# A nanobody against a PaaX-like Cas2-like domain

The starting design is a 122-residue nanobody set against the strands and neighbouring loops of its target, the transcriptional repressor PaaX-like central Cas2-like domain-containing protein from the Parcubacteria group. All structures and changes in binding described here are predicted, not measured.

Target sequence: MIDRLKRKNIIEKQLTGVILSKNGKEYVRRKIDSLKQFSKPKNISKDKNLLLMFDVPTERKPEREWLRWHLKKFDYMMIQKSVWVGPSPLPAEFKKYLEEIKLDKCIRIFKLARSYIE

Starting nanobody: QVQLQESGGGLVQAGGSLRLSCAASGNISSFDLLGWYRQAPGKEREFVAGILLGRITIYADSVKGRFTISRDNAKNTVYLQMNSLKPEDTAVYYCAVSRNPWIPGSSEYGYWGQGTQVTVSS

The predicted pose of the binder on its target:
């Protein structure tokens, strides 16, 4: 998988890890733009009682960035890189789309008994 | 290295209660997830309850309101109080700890106990 991304000049390997090249940044942007876009729900609860965690493989980085962008739009707050809390419920059409693109298998959702407080 | 040992399982009538304990031989405070899992015969192991990032308690929908996870740092022990037990709660219960909140992380990302049997008769 990483070798395929190198052949497309999408990633570069450095001493401390892998970073995106200029071509890689354009690839991610184009892929994100090809994914369905969802609007912010009108009547969002102010409670942070839905916890969402995900483990999205590196080769699906565009989908991971798309997911993070929508979580921010839905007023979710990042507690840790892959652990977010926000309003319940997650928009229904968004959940359906996660299943359509098979990203749902990379996501776990828990309803908290009490709203999260920093 | 961490070794985990569950105890407190047994046979109980529906509506009854049990308290499971998980004693750890090593320091578990650095793990991102301390949790209880269960596996019924012929089914896959499933998440029951956990303490995430040292402070957030999470529960599977099937046990929310009936089960309570807690810990005692002085005894290096995690507990699962199980109330209002149902026959469908019958399973082997496993304690686990993970350096990754995502599950299942069997190999280098977590440690599992040996399991304790809980049987709920109707």

Numbering runs sequentially along each chain, without an antibody scheme. In the binder's CDR2, L52 rests on target L51, L53 on target I79 and Q80, and I56 on target L51, L112 and Y116. Binder R55 lies against target Y116 and hydrogen-bonds to it. Binder I58 and framework F47 share target F110, while framework K64 bonds to the backbone of target K111.

In CDR3, P101 meets target V83, W102 spans target M53, F54, D55, C106, I107 and R108, and the backbone of I103 hydrogen-bonds to target R108. Each trial mutates the best binder so far, called the parent sequence.

## Trial 1: D32->N and W102->Y

For D32->N with W102->Y, the predicted verdict is neutral, and the parent sequence stays. Binder position 32 grazes target Q80 either way. Tyrosine keeps most of tryptophan's packing, losing target I107 but adding a hydrogen bond to the backbone of target K105. Another aromatic ring thus appears acceptable here.

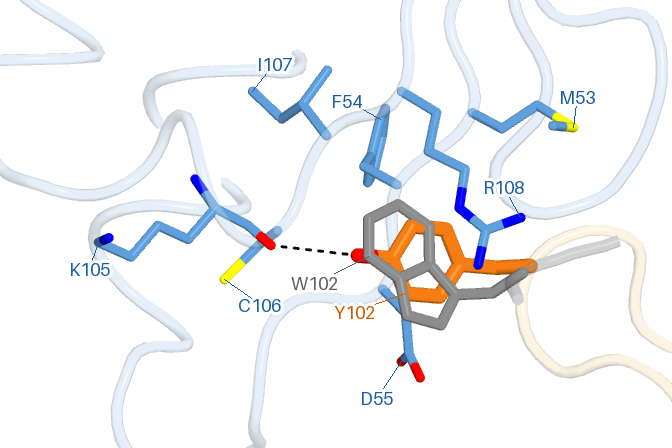
W102->Y beside target M53, F54, D55 and K105 to R108, with the old side chain gray, the new one orange and target residues blue. Only one of the repeated predictions is pictured each time, with dashes for its possible hydrogen bonds; the discussion ignores those that don't recur across predictions.

## Trial 2: Y59->A and W102->Q

Set against the parent sequence, the Y59->A and W102->Q variant is predicted to bind far more weakly. It has no reliable placement, so its contacts are unknown. Binder Y59 only brushes target F110, whereas W102 covers a broad patch. Exchanging that ring for a flexible amide is the likelier cause, though neither mutation is tested alone.

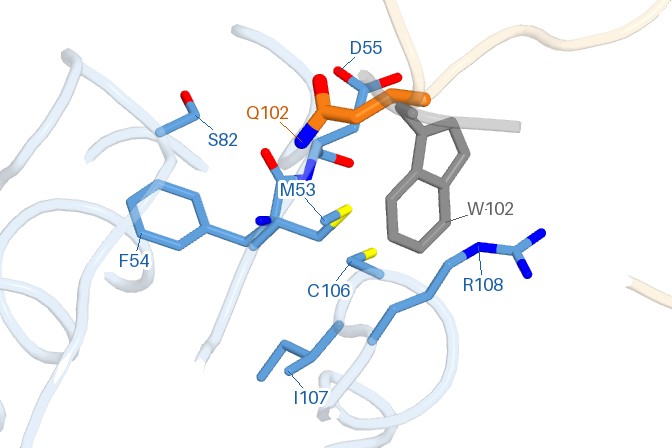
W102->Q laid onto the parent's pose, near target M53, F54, D55 and C106 to R108.

## Trial 3: L53->I and I58->Q

The model estimates that L53->I with I58->Q greatly diminishes binding, and it finds no dependable pose. Isoleucine moves the branch point of the side chain facing target I79 and Q80, while glutamine brings a polar group to target F110. Either altered shape or lost hydrophobic contact could be responsible.

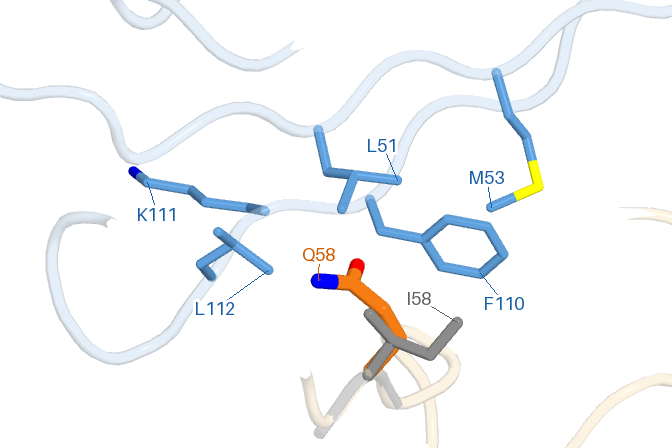
I58->Q laid onto the parent's pose, near target L51, M53, F110, K111 and L112.

## Trial 4: D32->T and I103->N

Relative to the parent sequence, D32->T with I103->N makes the predicted interaction stronger, and both are carried forward. Threonine skims target Q80 as aspartate does, while binder position 103 gives up its backbone bond to target R108 and has no lasting contact. The pair removes a negative charge and a hydrophobic side chain, but the contacts do not explain the gain.

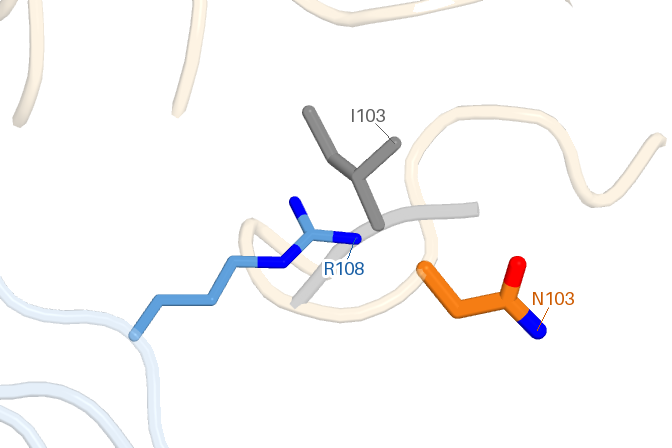
I103->N beside target R108.

## Trial 5: L53->P and R55->K

L53->P with R55->K weakens the expected affinity and is set aside. The pose shifts: proline retains target Q80 but loses I79, and binder I56 leaves target L112. Lysine keeps none of arginine's contacts, which in the parent include Y116 and a hydrogen bond to the backbone of I117, both on the target. Charge alone seems a poor substitute for arginine's flat, hydrogen-bonding guanidinium group, although proline may share the blame.

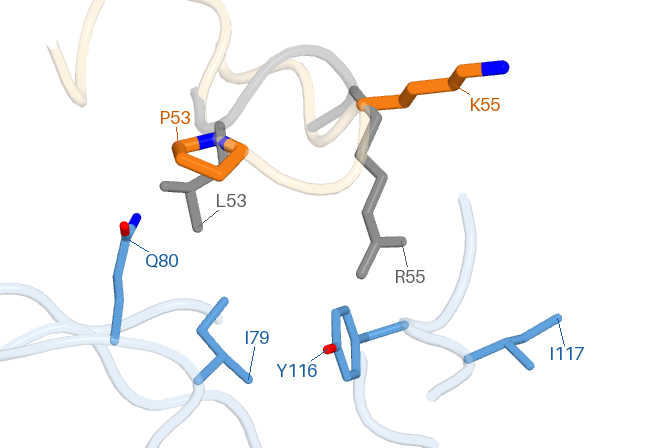
L53->P and R55->K with target I79, Q80, Y116 and I117.

## Trial 6: N103->V and E108->P

The computed effect of N103->V with E108->P on affinity is beneficial, and both join the parent sequence. Neither binder position touches the target consistently, before or after, so contacts offer no explanation. Valine and proline both restrict backbone freedom and might help shape CDR3.

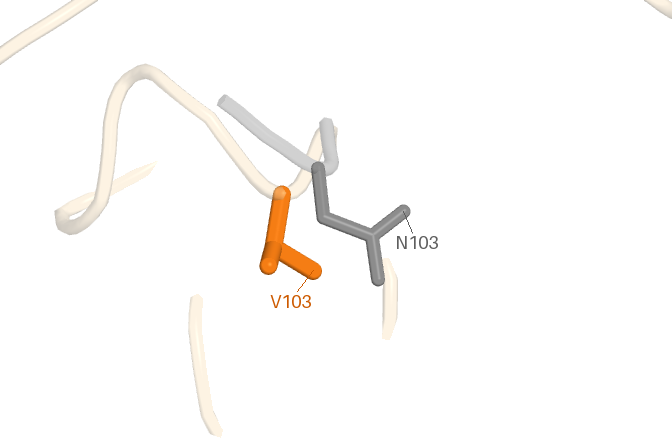
N103->V, with no target residue close enough to draw.

## Trial 7: L52->V and I56->V

For L52->V with I56->V, the predicted verdict is a large loss, with no trustworthy pose. In the parent, both residues lean on target L51, and I56 also reaches target L112 and Y116. Valine is still hydrophobic but one carbon smaller, which suggests that reach matters at one or both positions.

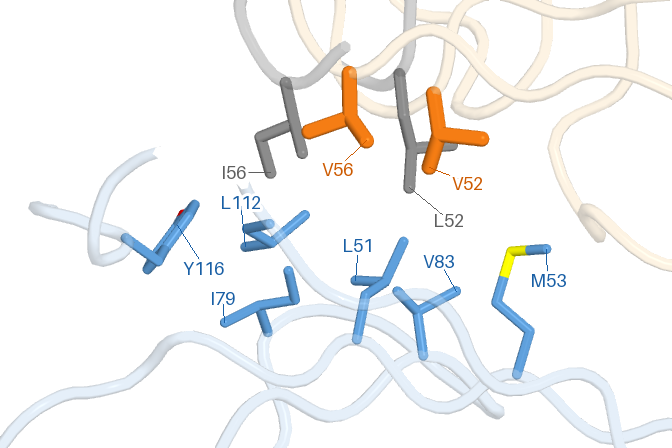
L52->V and I56->V among target L51, M53, I79, V83, L112 and Y116.

## Trial 8: T32->N and P104->G

Compared with the parent sequence, the T32->N and P104->G variant is modelled to bind more tightly, and it becomes the new parent. Binder position 32 still only grazes target Q80, and position 104 still has no regular partner.

The contacts change elsewhere. Binder L52 and V103 gain target M53, binder P101 moves from target M53 to V83, and binder W102 loses a hydrogen bond that the parent makes to target D55. Glycine's flexibility may let CDR3 resettle, but its contribution cannot be separated from asparagine's.

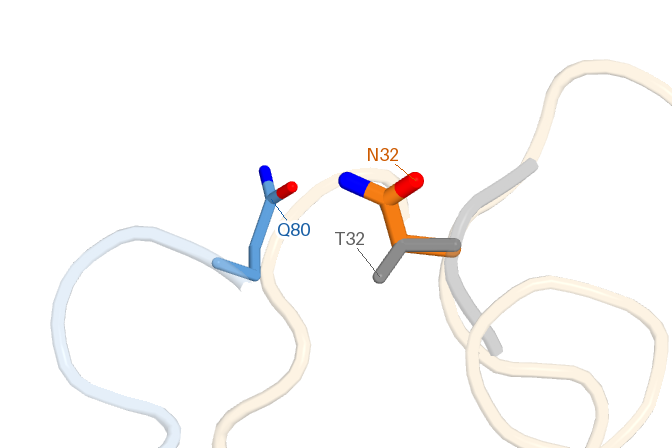
T32->N beside target Q80.

## Trial 9: I58->Q and W102->P

By the model's estimate, I58->Q with W102->P sharply diminishes binding, leaving the placement uncertain. Proline cannot cover the span from target M53 to R108 as tryptophan does, and it constrains the backbone. Glutamine again replaces a hydrocarbon partner of target F110, so both mutations plausibly cost packing.

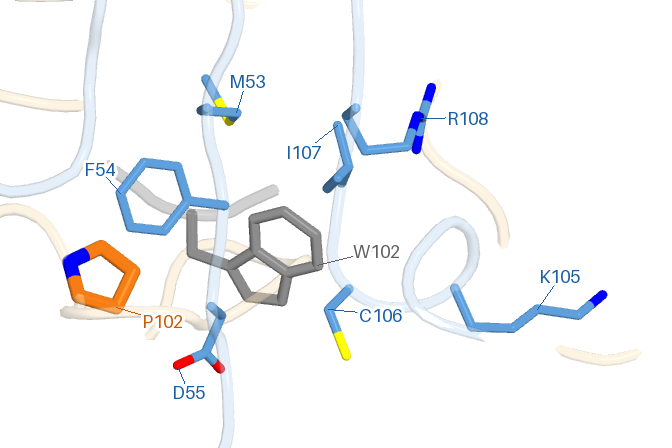
W102->P laid onto the parent's pose, near target M53, F54, D55 and K105 to R108.

## Trial 10: L53->R and I58->R

Relative to the parent sequence, L53->R with I58->R makes the predicted interaction far weaker, and no convincing pose emerges. The original side chains cover target I79 and F110, respectively. Burying long, charged arginines against these nonpolar residues would probably be costly.

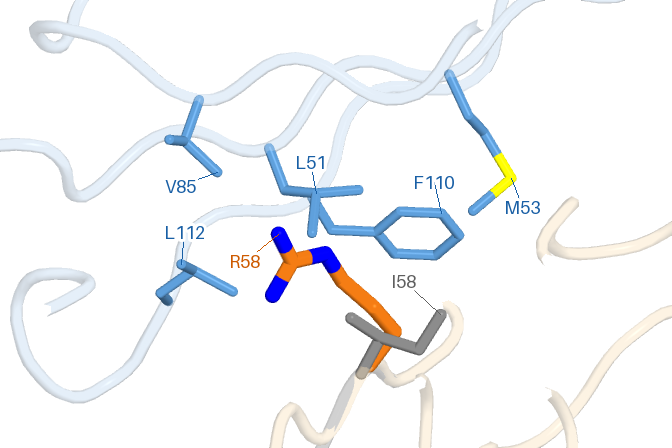
I58->R laid onto the parent's pose, near target L51, M53, V85, F110 and L112.

## Trial 11: N100->S and G110->L

N100->S with G110->L leaves the expected affinity about as it is, and neither is kept. These CDR3 positions make no persistent target contact in either form. Binder I56 slips off target L112, which suggests that this particular contact can be spared.

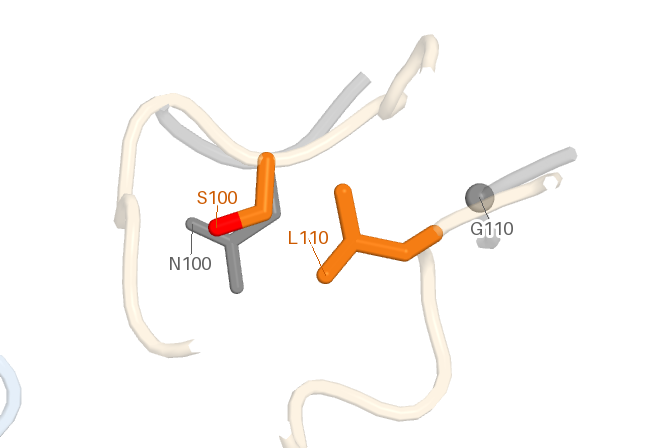
N100->S and G110->L, with no target residue near enough to show.

## Trial 12: L53->W and W102->R

The computed effect of L53->W with W102->R on affinity is severely detrimental, and the variant cannot be placed with confidence. Tryptophan may crowd target I79 and Q80. Arginine could in principle pair with target D55, but it replaces a broad aromatic surface and brings positive charge toward target R108.

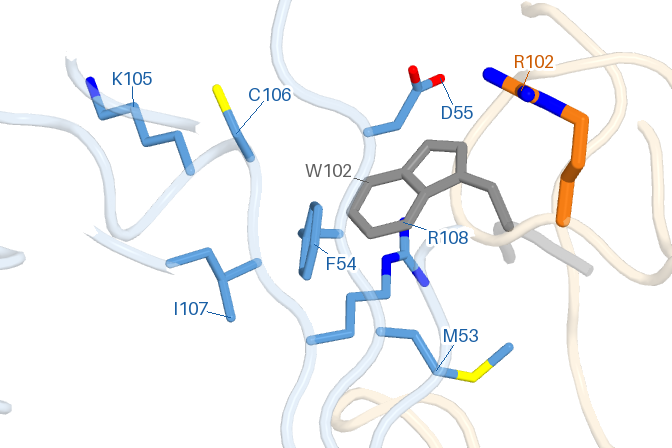
W102->R with target M53, F54, D55 and K105 to R108.

## Trial 13: L34->T and G105->S

For L34->T with G105->S, the predicted verdict is neutral, so the parent sequence stands. These mutations add hydroxyl groups in CDR1 and CDR3. Neither the old nor the new residues engage the target steadily, which is consistent with the tolerance.

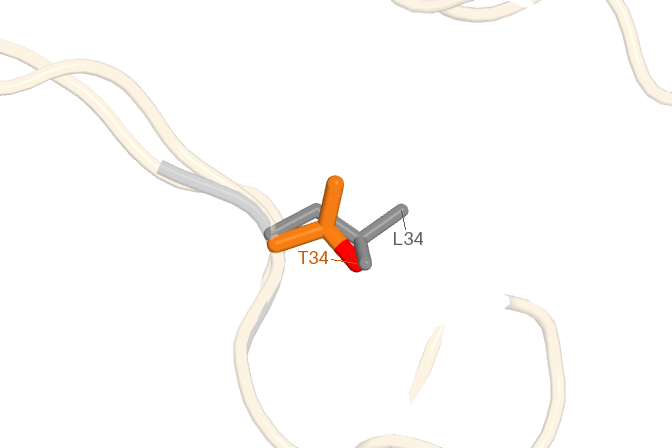
L34->T, with no target residue within drawing range.

## Trial 14: I56->D and Y59->S

Against the parent sequence, the I56->D and Y59->S variant is predicted to bind far more weakly and lacks a reliable pose. Aspartate would put a charge where isoleucine nestles among target L51, L112 and Y116, a likely penalty. Losing binder Y59 may also matter, despite its marginal contact with target F110.

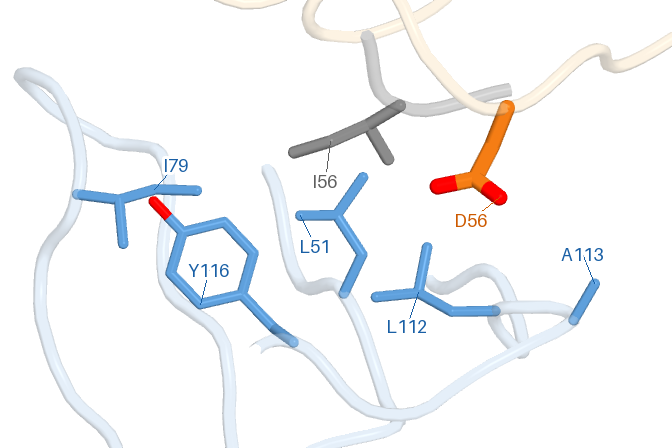
I56->D among target L51, I79, L112, A113 and Y116.

## Trial 15: L52->I and P101->H

The model estimates that L52->I with P101->H greatly reduces binding. Histidine keeps target V83, adds target M53 and S82, and hydrogen-bonds to the backbone of target F54. However, binder position 52 loses target L51 and holds only M53, binder I56 loses target L112, and binder V103 loses target M53 and R108. The local gains appear to be outweighed by disturbed packing across both loops.

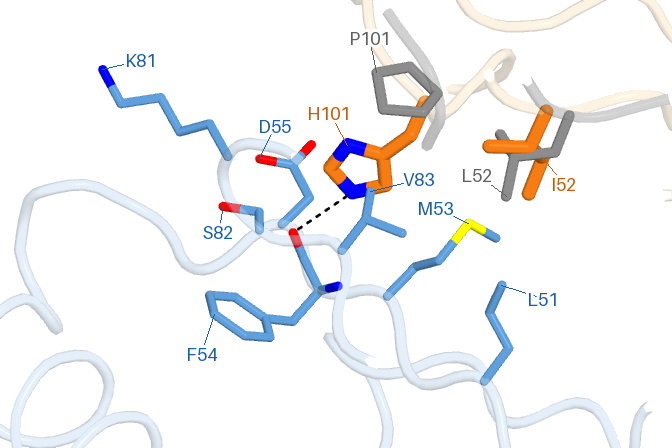
L52->I and P101->H with target L51, M53, F54, S82 and V83.

## Trial 16: R55->Y and I56->V

Relative to the parent sequence, R55->Y with I56->V makes the modelled interaction much weaker, with no dependable pose. Tyrosine is unlikely to reproduce arginine's hydrogen bonds to target Y116 and I117, and valine offers less surface to target L51 and Y116. Both trials containing I56->V fare badly, but neither isolates it.

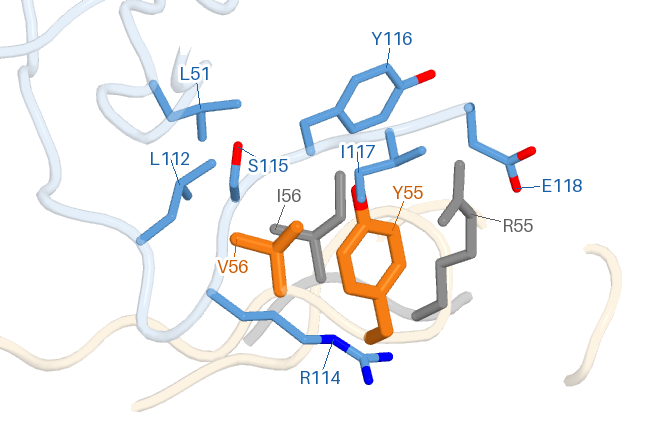
R55->Y and I56->V near target L51, L112, Y116, I117 and E118.

## The resulting design

The best design is the one from trial 8, carrying D32->N, I103->V, P104->G and E108->P relative to the start. It is predicted to bind far better than the starting nanobody, with a confidently modelled interface in which binder V103 lies against target M53, R108 and F110.

Final nanobody: QVQLQESGGGLVQAGGSLRLSCAASGNISSFNLLGWYRQAPGKEREFVAGILLGRITIYADSVKGRFTISRDNAKNTVYLQMNSLKPEDTAVYYCAVSRNPWVGGSSPYGYWGQGTQVTVSS

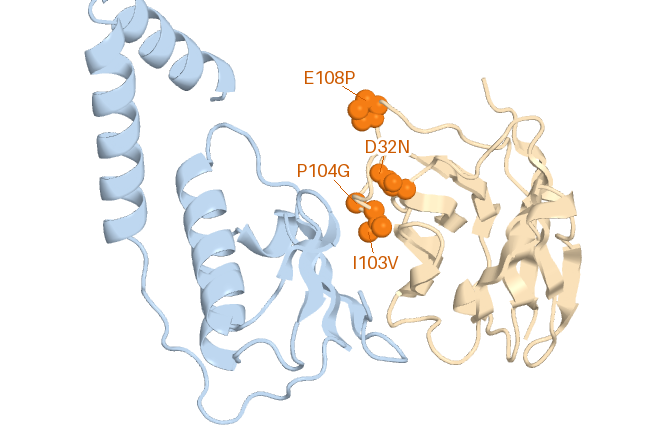
The whole final complex, with the target pale blue, the binder pale orange and side chains that differ from the start as orange spheres.

## What this target wants from a binder

The predictions favor a closely fitted, largely hydrophobic interface. In CDR2, that means binder L52 on target L51 and M53, binder L53 on target I79 and Q80, binder I56 among target L51, L112 and Y116, and binder I58 on target F110. They also favor arginine at binder position 55, bonding to target Y116 and I117, and a large aromatic at binder position 102, where tryptophan serves and tyrosine appears tolerated. Binder F47, K64, P101 and V103 complete the surface.

The predicted gains come from around this core, with a neutral polar residue at binder position 32 and valine, glycine and proline at 103, 104 and 108. Because the mutations come in pairs, each single-position preference is an inference. Taken together, the predictions argue against charged or polar replacements for the aliphatic CDR2 residues, shortening or rebranching those side chains, replacing binder R55, and giving up the aromatic ring at binder position 102.